Designing a nanobody against a BolA family protein

The target was a BolA family transcriptional regulator from Burkholderiales. The binding site comprised a helical surface and a neighbouring strand near the end of the chain.

Target sequence: MNTLAITAPNMEQRLREKLTPTALQVLDESHAHDGHAGANGTGFGTHFRVRIASPMFTGLPRVRQHRLVYDALQEFIDRGAHAIAIEIL

Starting nanobody sequence: EVQLQESGGGLVQAGGSLRLSCAASGRTSSIATMGWFRQAPGKEREFVAEILSKPGFMYYADSVKGRFTISRDNAKNTVYLQMNSLKPEDTAVYYCAASEEIFSEMKYWGQGTQVTVSS

Backbone model:
């Protein structure tokens, strides 16, 4: 199994597969943090922002919606994504 | 048991900034998540932002996106809320909250700190 690259396009693909979003934007904000602890020089992003709406959120309390996004991105988190900001639309 | 103490509230002009702090004490090693909620007069308490202890996963309410940033200093068991571009609508009592379990209702609450944004 190959190592998953921590990039905005890969995160977008995973979120589309898992959550069937009606709106989705993943921003790589690593350049805003290049002089900070998150910048690591590997070519992988360190700081991301996810804006997402999904029919799977309908009727769920906030904590359940948060869990769905977390679970969908679990492999990126496990591989060392430093900071992921989630905005549920 | 976990105790939370907020600080940093106050009066600020619209367009201004404030940084809230929340220091945790007690059994802090059991904290899995910390966050901020707020309650304006006559309104229900609402979610503002949350940060998981591990990994660095942050959540923001739509009403504060792009203006507020949550961060954590693990060495000090302190969570911060940087509030920029403040609006009169941000006027509220801000509460720090924490839980031992992620994705659960918050278990521990601070007493709150008042933020007043004047036009």
């Amino acid at each position: 199994m190959n190592t998953l690259a921590i990039t905005a396009p890969n995160m977008e693909q995973r979120l589309r597969e898992k959550l069937t979003p009606t709106a989705l934007q993943v921003l790589d904000e690593s350049h805003a943090h290049d002089g900070h602890a998150g910048a690591n020089g590997t070519g992988f992003g360190t700081h991301f922002r996810v804006r997402i709406a999904s029919p799977m959120f309908t009727g769920l309390p906030r904590v359940r919606q948060h869990r769905l996004v977390y679970d969908a991105l679990q492999e990126f988190i496990d591989r060392g994504a430093h900071a992921i900001a989630i905005e549920i639309l | 048991e976990v105790q939370l103490q907020e600080s940093g509230g106050g009066l600020v002009q619209a367009g201004g900034s404030l940084r809230l702090s929340c220091a945790a004490s007690g059994r802090t090693s059991s904290i899995a998540t910390m966050g901020w909620f707020r309650q304006a007069p006559g309104k229900e308490r609402e979610f503002v932002a949350e940060i998981l202890s591990k990994p660095g996963f942050m959540y923001y309410a739509d009403s504060v996106k792009g203006r507020f940033t949550i961060s954590r200093d693990n060495a000090k068991n302190t969570v911060y809320l940087q509030m920029n571009s403040l609006k009169p609508e941000d006027t509220a009592v801000y509460y720090c909250a924490a839980s031992e379990e992620i994705f659960s209702e918050m278990k521990y609450w601070g007493q709150g700190t008042q933020v007043t944004v004047s036009s």

Residues are numbered sequentially along each chain, not by an antibody scheme. All structures and binding effects described here were computed, not measured.

In the starting model, the binder's CDR2 ran alongside the target's strand, making backbone hydrogen bonds to target I84 and I86. Binder F37, F47 and E50 met target R62, while F103 in CDR3 lay against the helix. Each round tested one mutation against the parent, the best design up to that point.

The first round made G56→L in the binder's CDR2, where glycine formed a backbone hydrogen bond with target I84. The mutation appeared to improve predicted binding. Leucine kept the bond and rested against target A83, probably burying nonpolar surface that glycine had left uncovered. This variant became the parent.

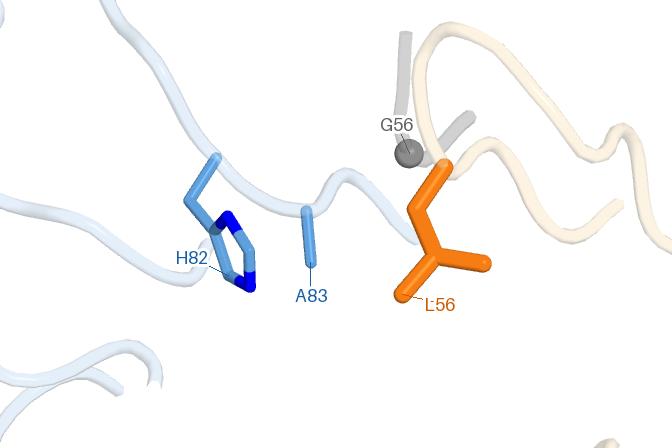
Binder G56→L near target H82 and A83, with the old side chain gray, the new one orange and the target's residues blue. These views use one predicted model apiece and draw its polar contacts as dashes; the text counts only contacts that most of the models share.

Next came binder F103→G, removing a ring that lay against target H66, R67 and Y70. For predicted binding, this was highly detrimental. Glycine only grazed target V63, R64 and R67, presumably leaving the helix face bare. The parent was retained.

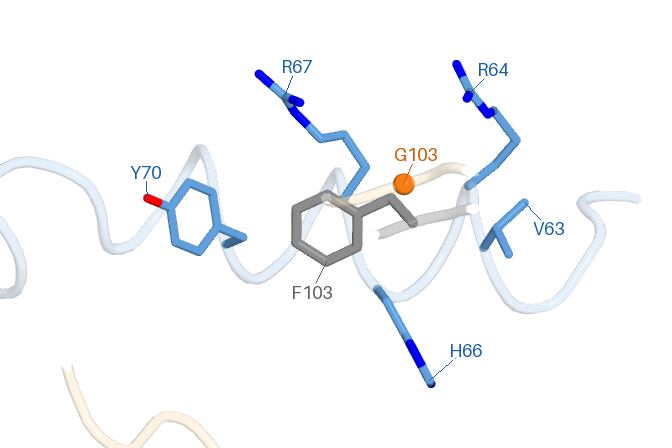
Binder F103→G with target V63, R64, H66, R67 and Y70.

Binder L52→R replaced a CDR2 leucine that leaned on target Y70. The computed verdict was unfavorable, and leucine stayed. Arginine made only marginal contact with that tyrosine, suggesting that a flexible, charged chain covered the ring less well than a compact hydrocarbon.

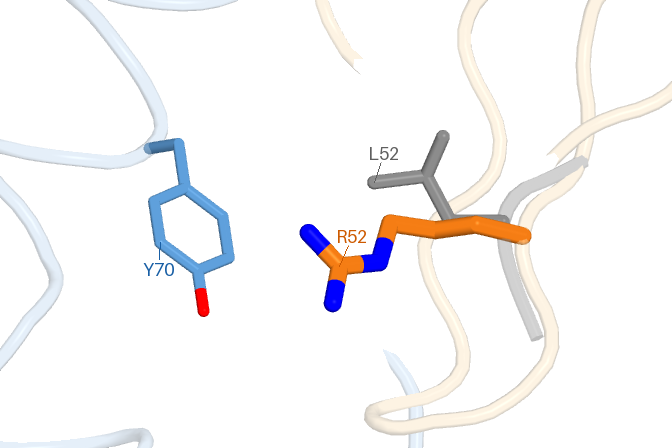
Binder L52→R beside target Y70.

The fourth round tested binder F57→D, at a CDR2 phenylalanine nestled among target Y70, I77, I84 and I86. Predicted binding went down sharply, and the mutation was dropped. No reliable bound arrangement emerged, so the new contacts were unknown. Burying a carboxylate among such nonpolar groups would probably cost it its water without supplying a compensating partner.

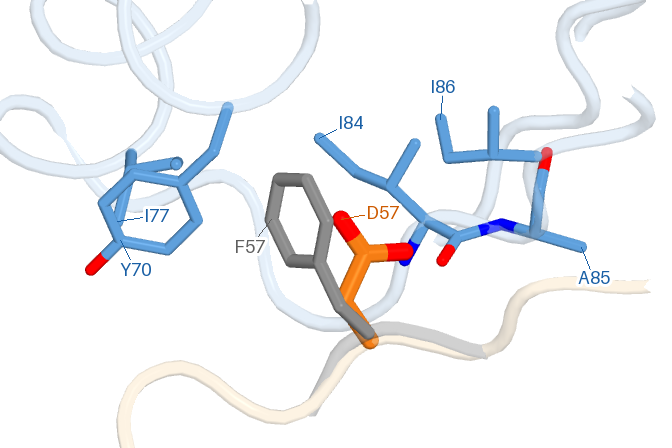
Binder F57→D, laid onto the parent's pose, with target Y70, I77, I84, A85 and I86.

Binder M58→W altered a residue whose backbone bonded to target I84 and I86 and whose side chain touched target A85. The variant's predicted affinity decreased greatly, so methionine remained. The complex could not be modelled with confidence, but a rigid indole may have been too bulky to let the strands pair.

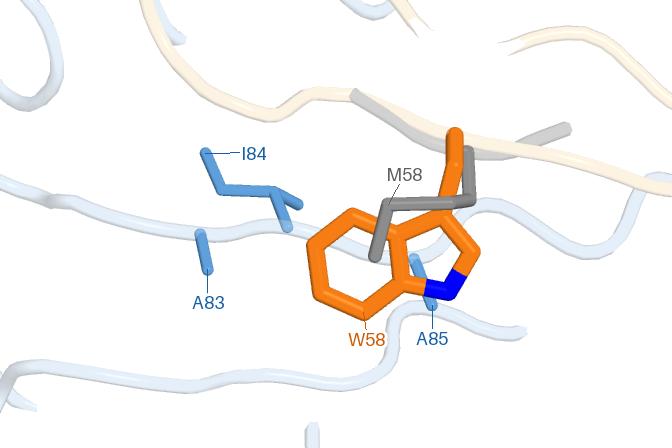
Binder M58→W near target A83, I84 and A85.

Binder Y59→L replaced a CDR2 tyrosine that contacted target H66 and I86 and hydrogen-bonded to the H66 backbone. The modelled interaction was weakened, and the parent stood. Leucine still touched both residues, but the tyrosine's bond was gone, as was one that the parent made between binder E50 and target H66. Either these losses or the missing ring could have been responsible.

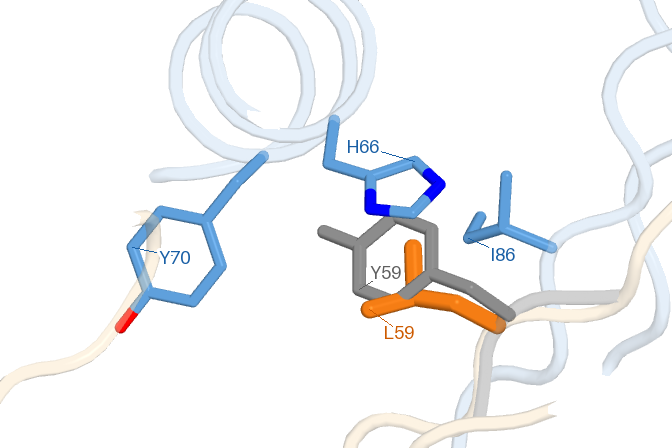
Binder Y59→L with target H66, Y70 and I86.

The seventh round introduced binder F103→Q, in place of the ring spanning target H66, R67 and Y70. This appeared to impair predicted binding severely and was discarded. Glutamine lay against target R67 and hydrogen-bonded to it, but lost the other two residues. The polar contact apparently could not replace broad aromatic coverage.

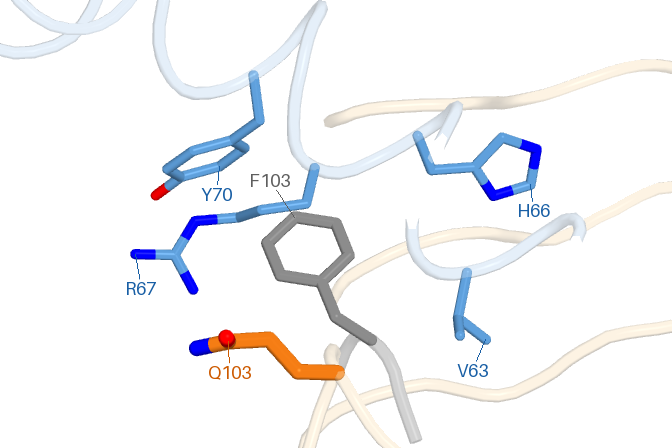
Binder F103→Q with target V63, H66, R67 and Y70.

Binder F57→Y added a hydroxyl to the ring lodged among target Y70, I77, I84 and I86. For modelled binding, the mutation was strongly detrimental, and it was not kept. Tyrosine touched the same residues, so the contacts alone did not explain the result. As with aspartate, a polar group may have been costly in this hydrophobic pocket.

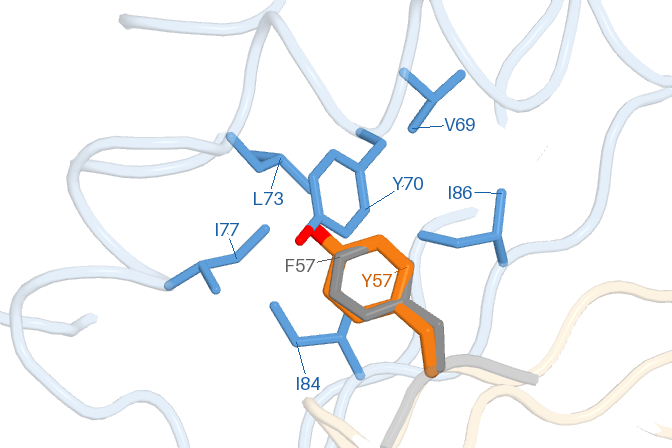
Binder F57→Y among target V69, Y70, L73, I77, I84 and I86.

Binder S104→E changed a CDR3 serine that only brushed target V63. The computed verdict was neutral, and the parent kept its serine. Glutamate made the same glancing contact, which suggested a peripheral position where the added charge found no partner.

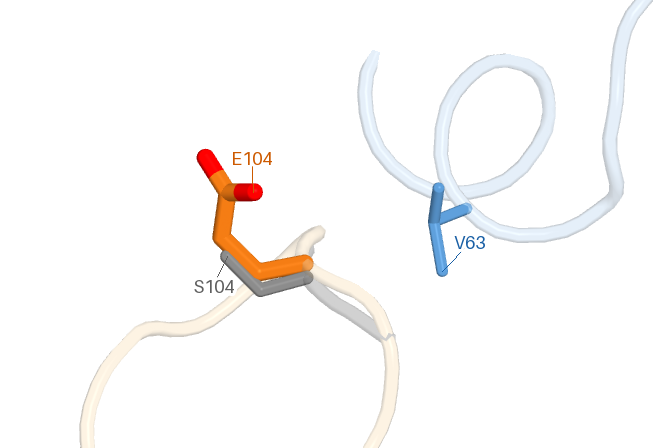
Binder S104→E near target V63.

The tenth round made binder P55→I, at a CDR2 proline touching target Y70 and I77. Predicted binding went up, and the variant, now carrying I55 and L56, became the parent. Isoleucine met the same target residues, leaving the cause uncertain. Its branched chain may have fitted them more closely, or removing proline may have let the loop relax.

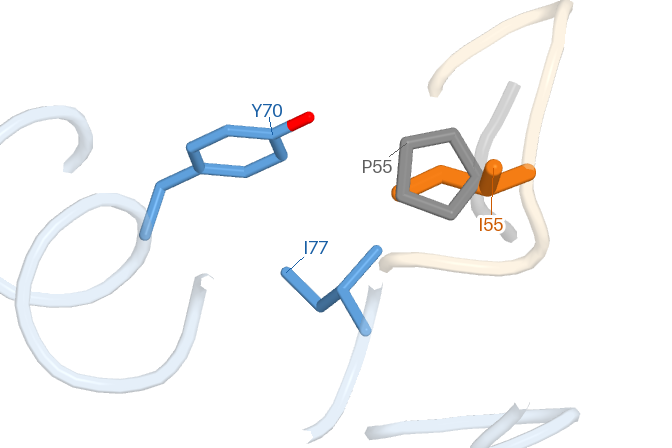
Binder P55→I beside target Y70 and I77.

Binder L52→W enlarged the side chain resting on target Y70. The variant's computed affinity fell steeply, and it was set aside. It yielded no dependable model of the complex. Since arginine had also fared poorly, the space beside the tyrosine may have been too limited for residues much larger than leucine.

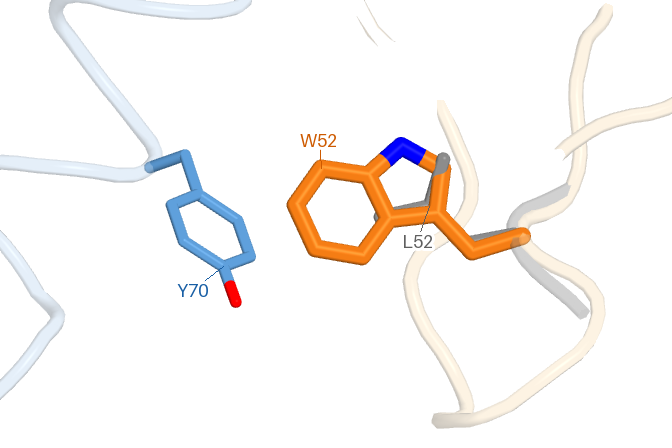
Binder L52→W, laid onto the parent's pose, beside target Y70.

Binder L56→R replaced a leucine that now touched target H82 and A83 and retained its backbone bond to target I84. The predicted interaction was essentially preserved, and leucine was carried forward. Arginine kept the backbone bond and the A83 contact while hydrogen-bonding to target H82. Its aliphatic stem could probably stand in for leucine, although the new bond brought no evident gain.

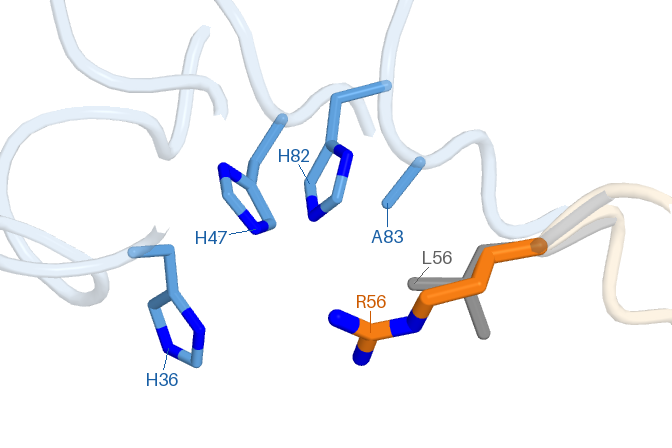
Binder L56→R with target H36, H47, H82 and A83.

The thirteenth round tested binder F103→Y, adding a hydroxyl to the ring against target H66, R67 and Y70. It appeared to impair predicted binding greatly, so phenylalanine stayed. Tyrosine retained target R67 and Y70 but lost H66, and a new salt bridge between binder E105 and target R62 did not make up the difference. All the replacements tried here had lost target H66, suggesting that this contact mattered and that the hydroxyl displaced the ring.

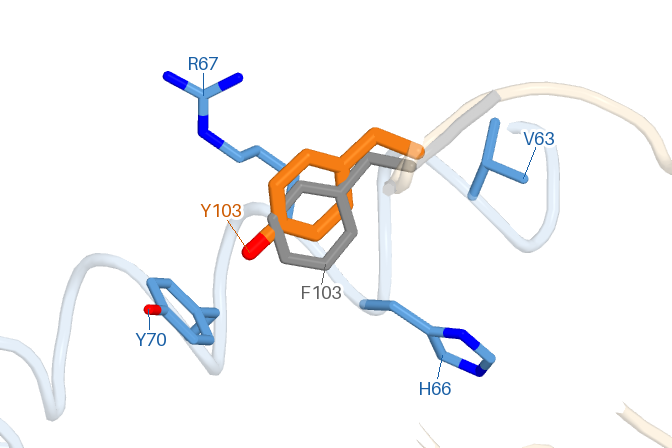
Binder F103→Y with target V63, H66, R67 and Y70.

Binder F57→I put a smaller, branched side chain in place of the ring contacting target Y70, I77, I84 and I86. For predicted binding, this was beneficial, and the variant became the parent. Isoleucine touched only target I77 and I84, so broader contact could not explain the gain. Unlike aspartate and tyrosine, it was wholly nonpolar, and its preference for an extended backbone may have steadied the strand pairing.

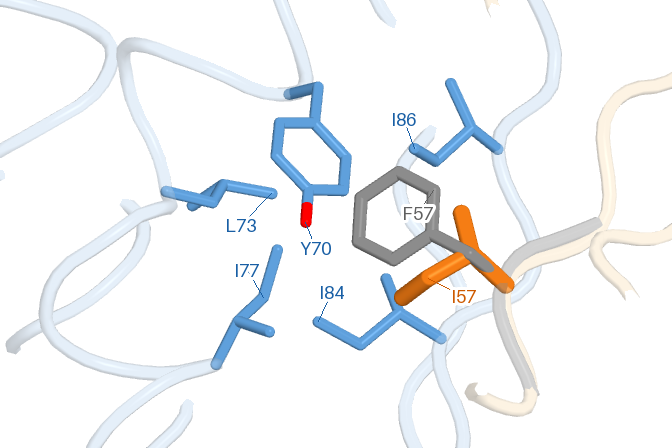
Binder F57→I among target Y70, L73, I77, I84 and I86.

Binder Y59→R exchanged the tyrosine that touched target H66 and I86 and bonded to the H66 backbone. The computed verdict was strongly unfavorable, and the parent was unchanged. No trustworthy placement of the binder was found. A positive charge may have been poorly accommodated against target I86 and close to target R62.

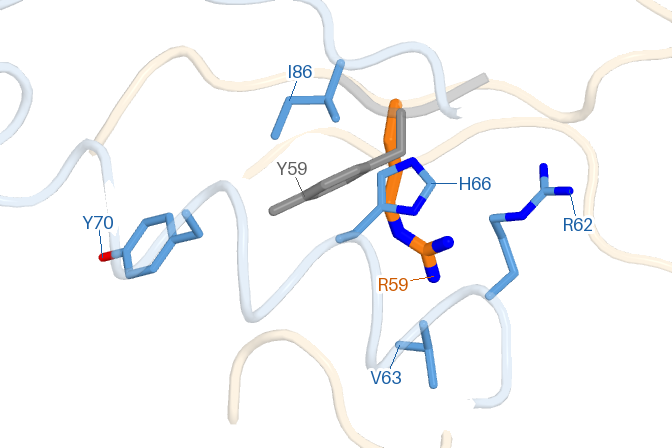
Binder Y59→R with target R62, V63, H66, Y70 and I86.

Binder Y59→L was then tested in the current parent, whose tyrosine still contacted target H66 and I86 and bonded to the H66 backbone. Predicted binding went down, and tyrosine was retained. Leucine again touched both residues, while its predecessor's bond and the bond from binder E50 to target H66 disappeared. Binder Y60 gained contact with target A85, apparently too little to compensate.

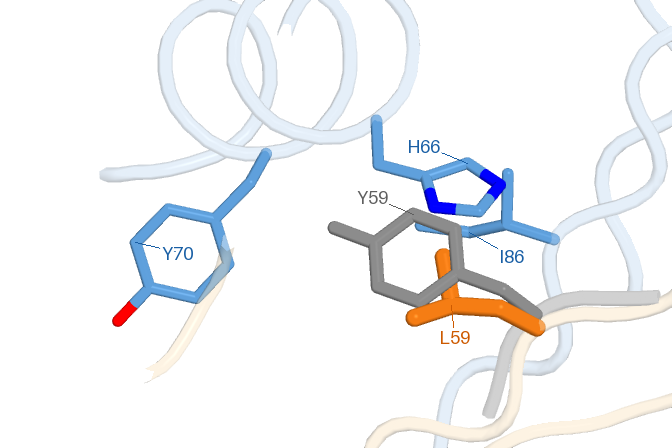
Binder Y59→L in the later parent, with target H66, Y70 and I86.

Binder Y59→F removed only the hydroxyl from the residue that lay against target H66 and I86 and bonded to the H66 backbone. The variant's predicted affinity was roughly maintained, and it did not displace the parent. Phenylalanine gave up that bond but kept both side-chain contacts, without disrupting the bond from binder E50. Compared with leucine and arginine, this suggested that the ring mattered more than the hydroxyl, perhaps because it held target H66 in position.

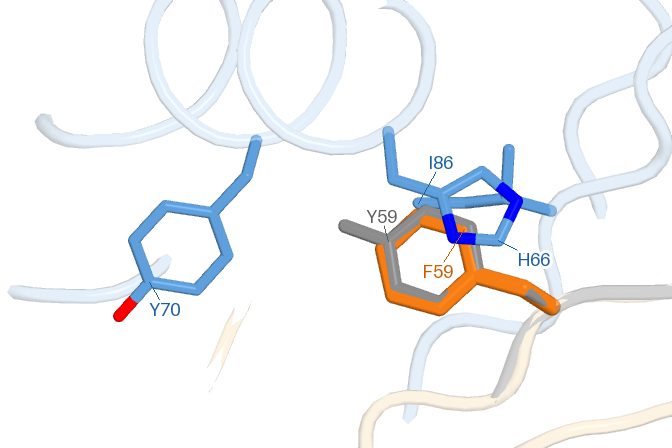
Binder Y59→F with target H66, Y70 and I86.

The best design overall combined P55→I, G56→L and F57→I, all in the binder's CDR2. It was predicted to bind far better than the starting nanobody, and its interface was modelled with confidence.

Final nanobody sequence: EVQLQESGGGLVQAGGSLRLSCAASGRTSSIATMGWFRQAPGKEREFVAEILSKILIMYYADSVKGRFTISRDNAKNTVYLQMNSLKPEDTAVYYCAASEEIFSEMKYWGQGTQVTVSS

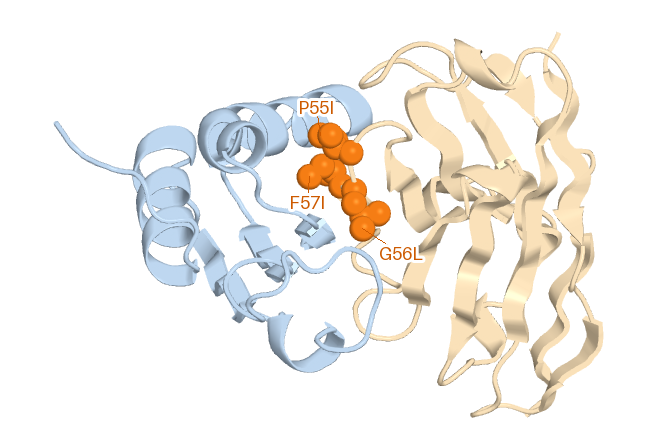
The final complex, with the target pale blue, the binder pale orange and the side chains that differ from the start shown as orange spheres.

Taken together, the predictions favored a binder that paired with the target's strand and covered the adjacent helix with closely fitting nonpolar groups. The backbone of binder residues 56, 58 and 60 carried the pairing along target I84, I86 and I88. Among binder side chains, the preferred choices were leucine at 52 and isoleucine at 55 against target Y70, isoleucine at 57 against target I77 and I84, and methionine at 58 over target A85. Binder position 56 did well with either leucine or arginine beside target A83, and position 104 tolerated glutamate.

Around target H66, the predictions favored aromatic rings: tyrosine or phenylalanine at binder position 59, and phenylalanine alone among the residues tried at 103. Binder F37, F47 and the salt-bridging E50 engaged target R62 in both the starting and final models, although none was mutated. The predictions argued against tryptophan at binder positions 52 and 58, arginine at 52 and 59, leucine at 59, loss of the ring at 103, and polar groups at 57 or 103, even a single hydroxyl.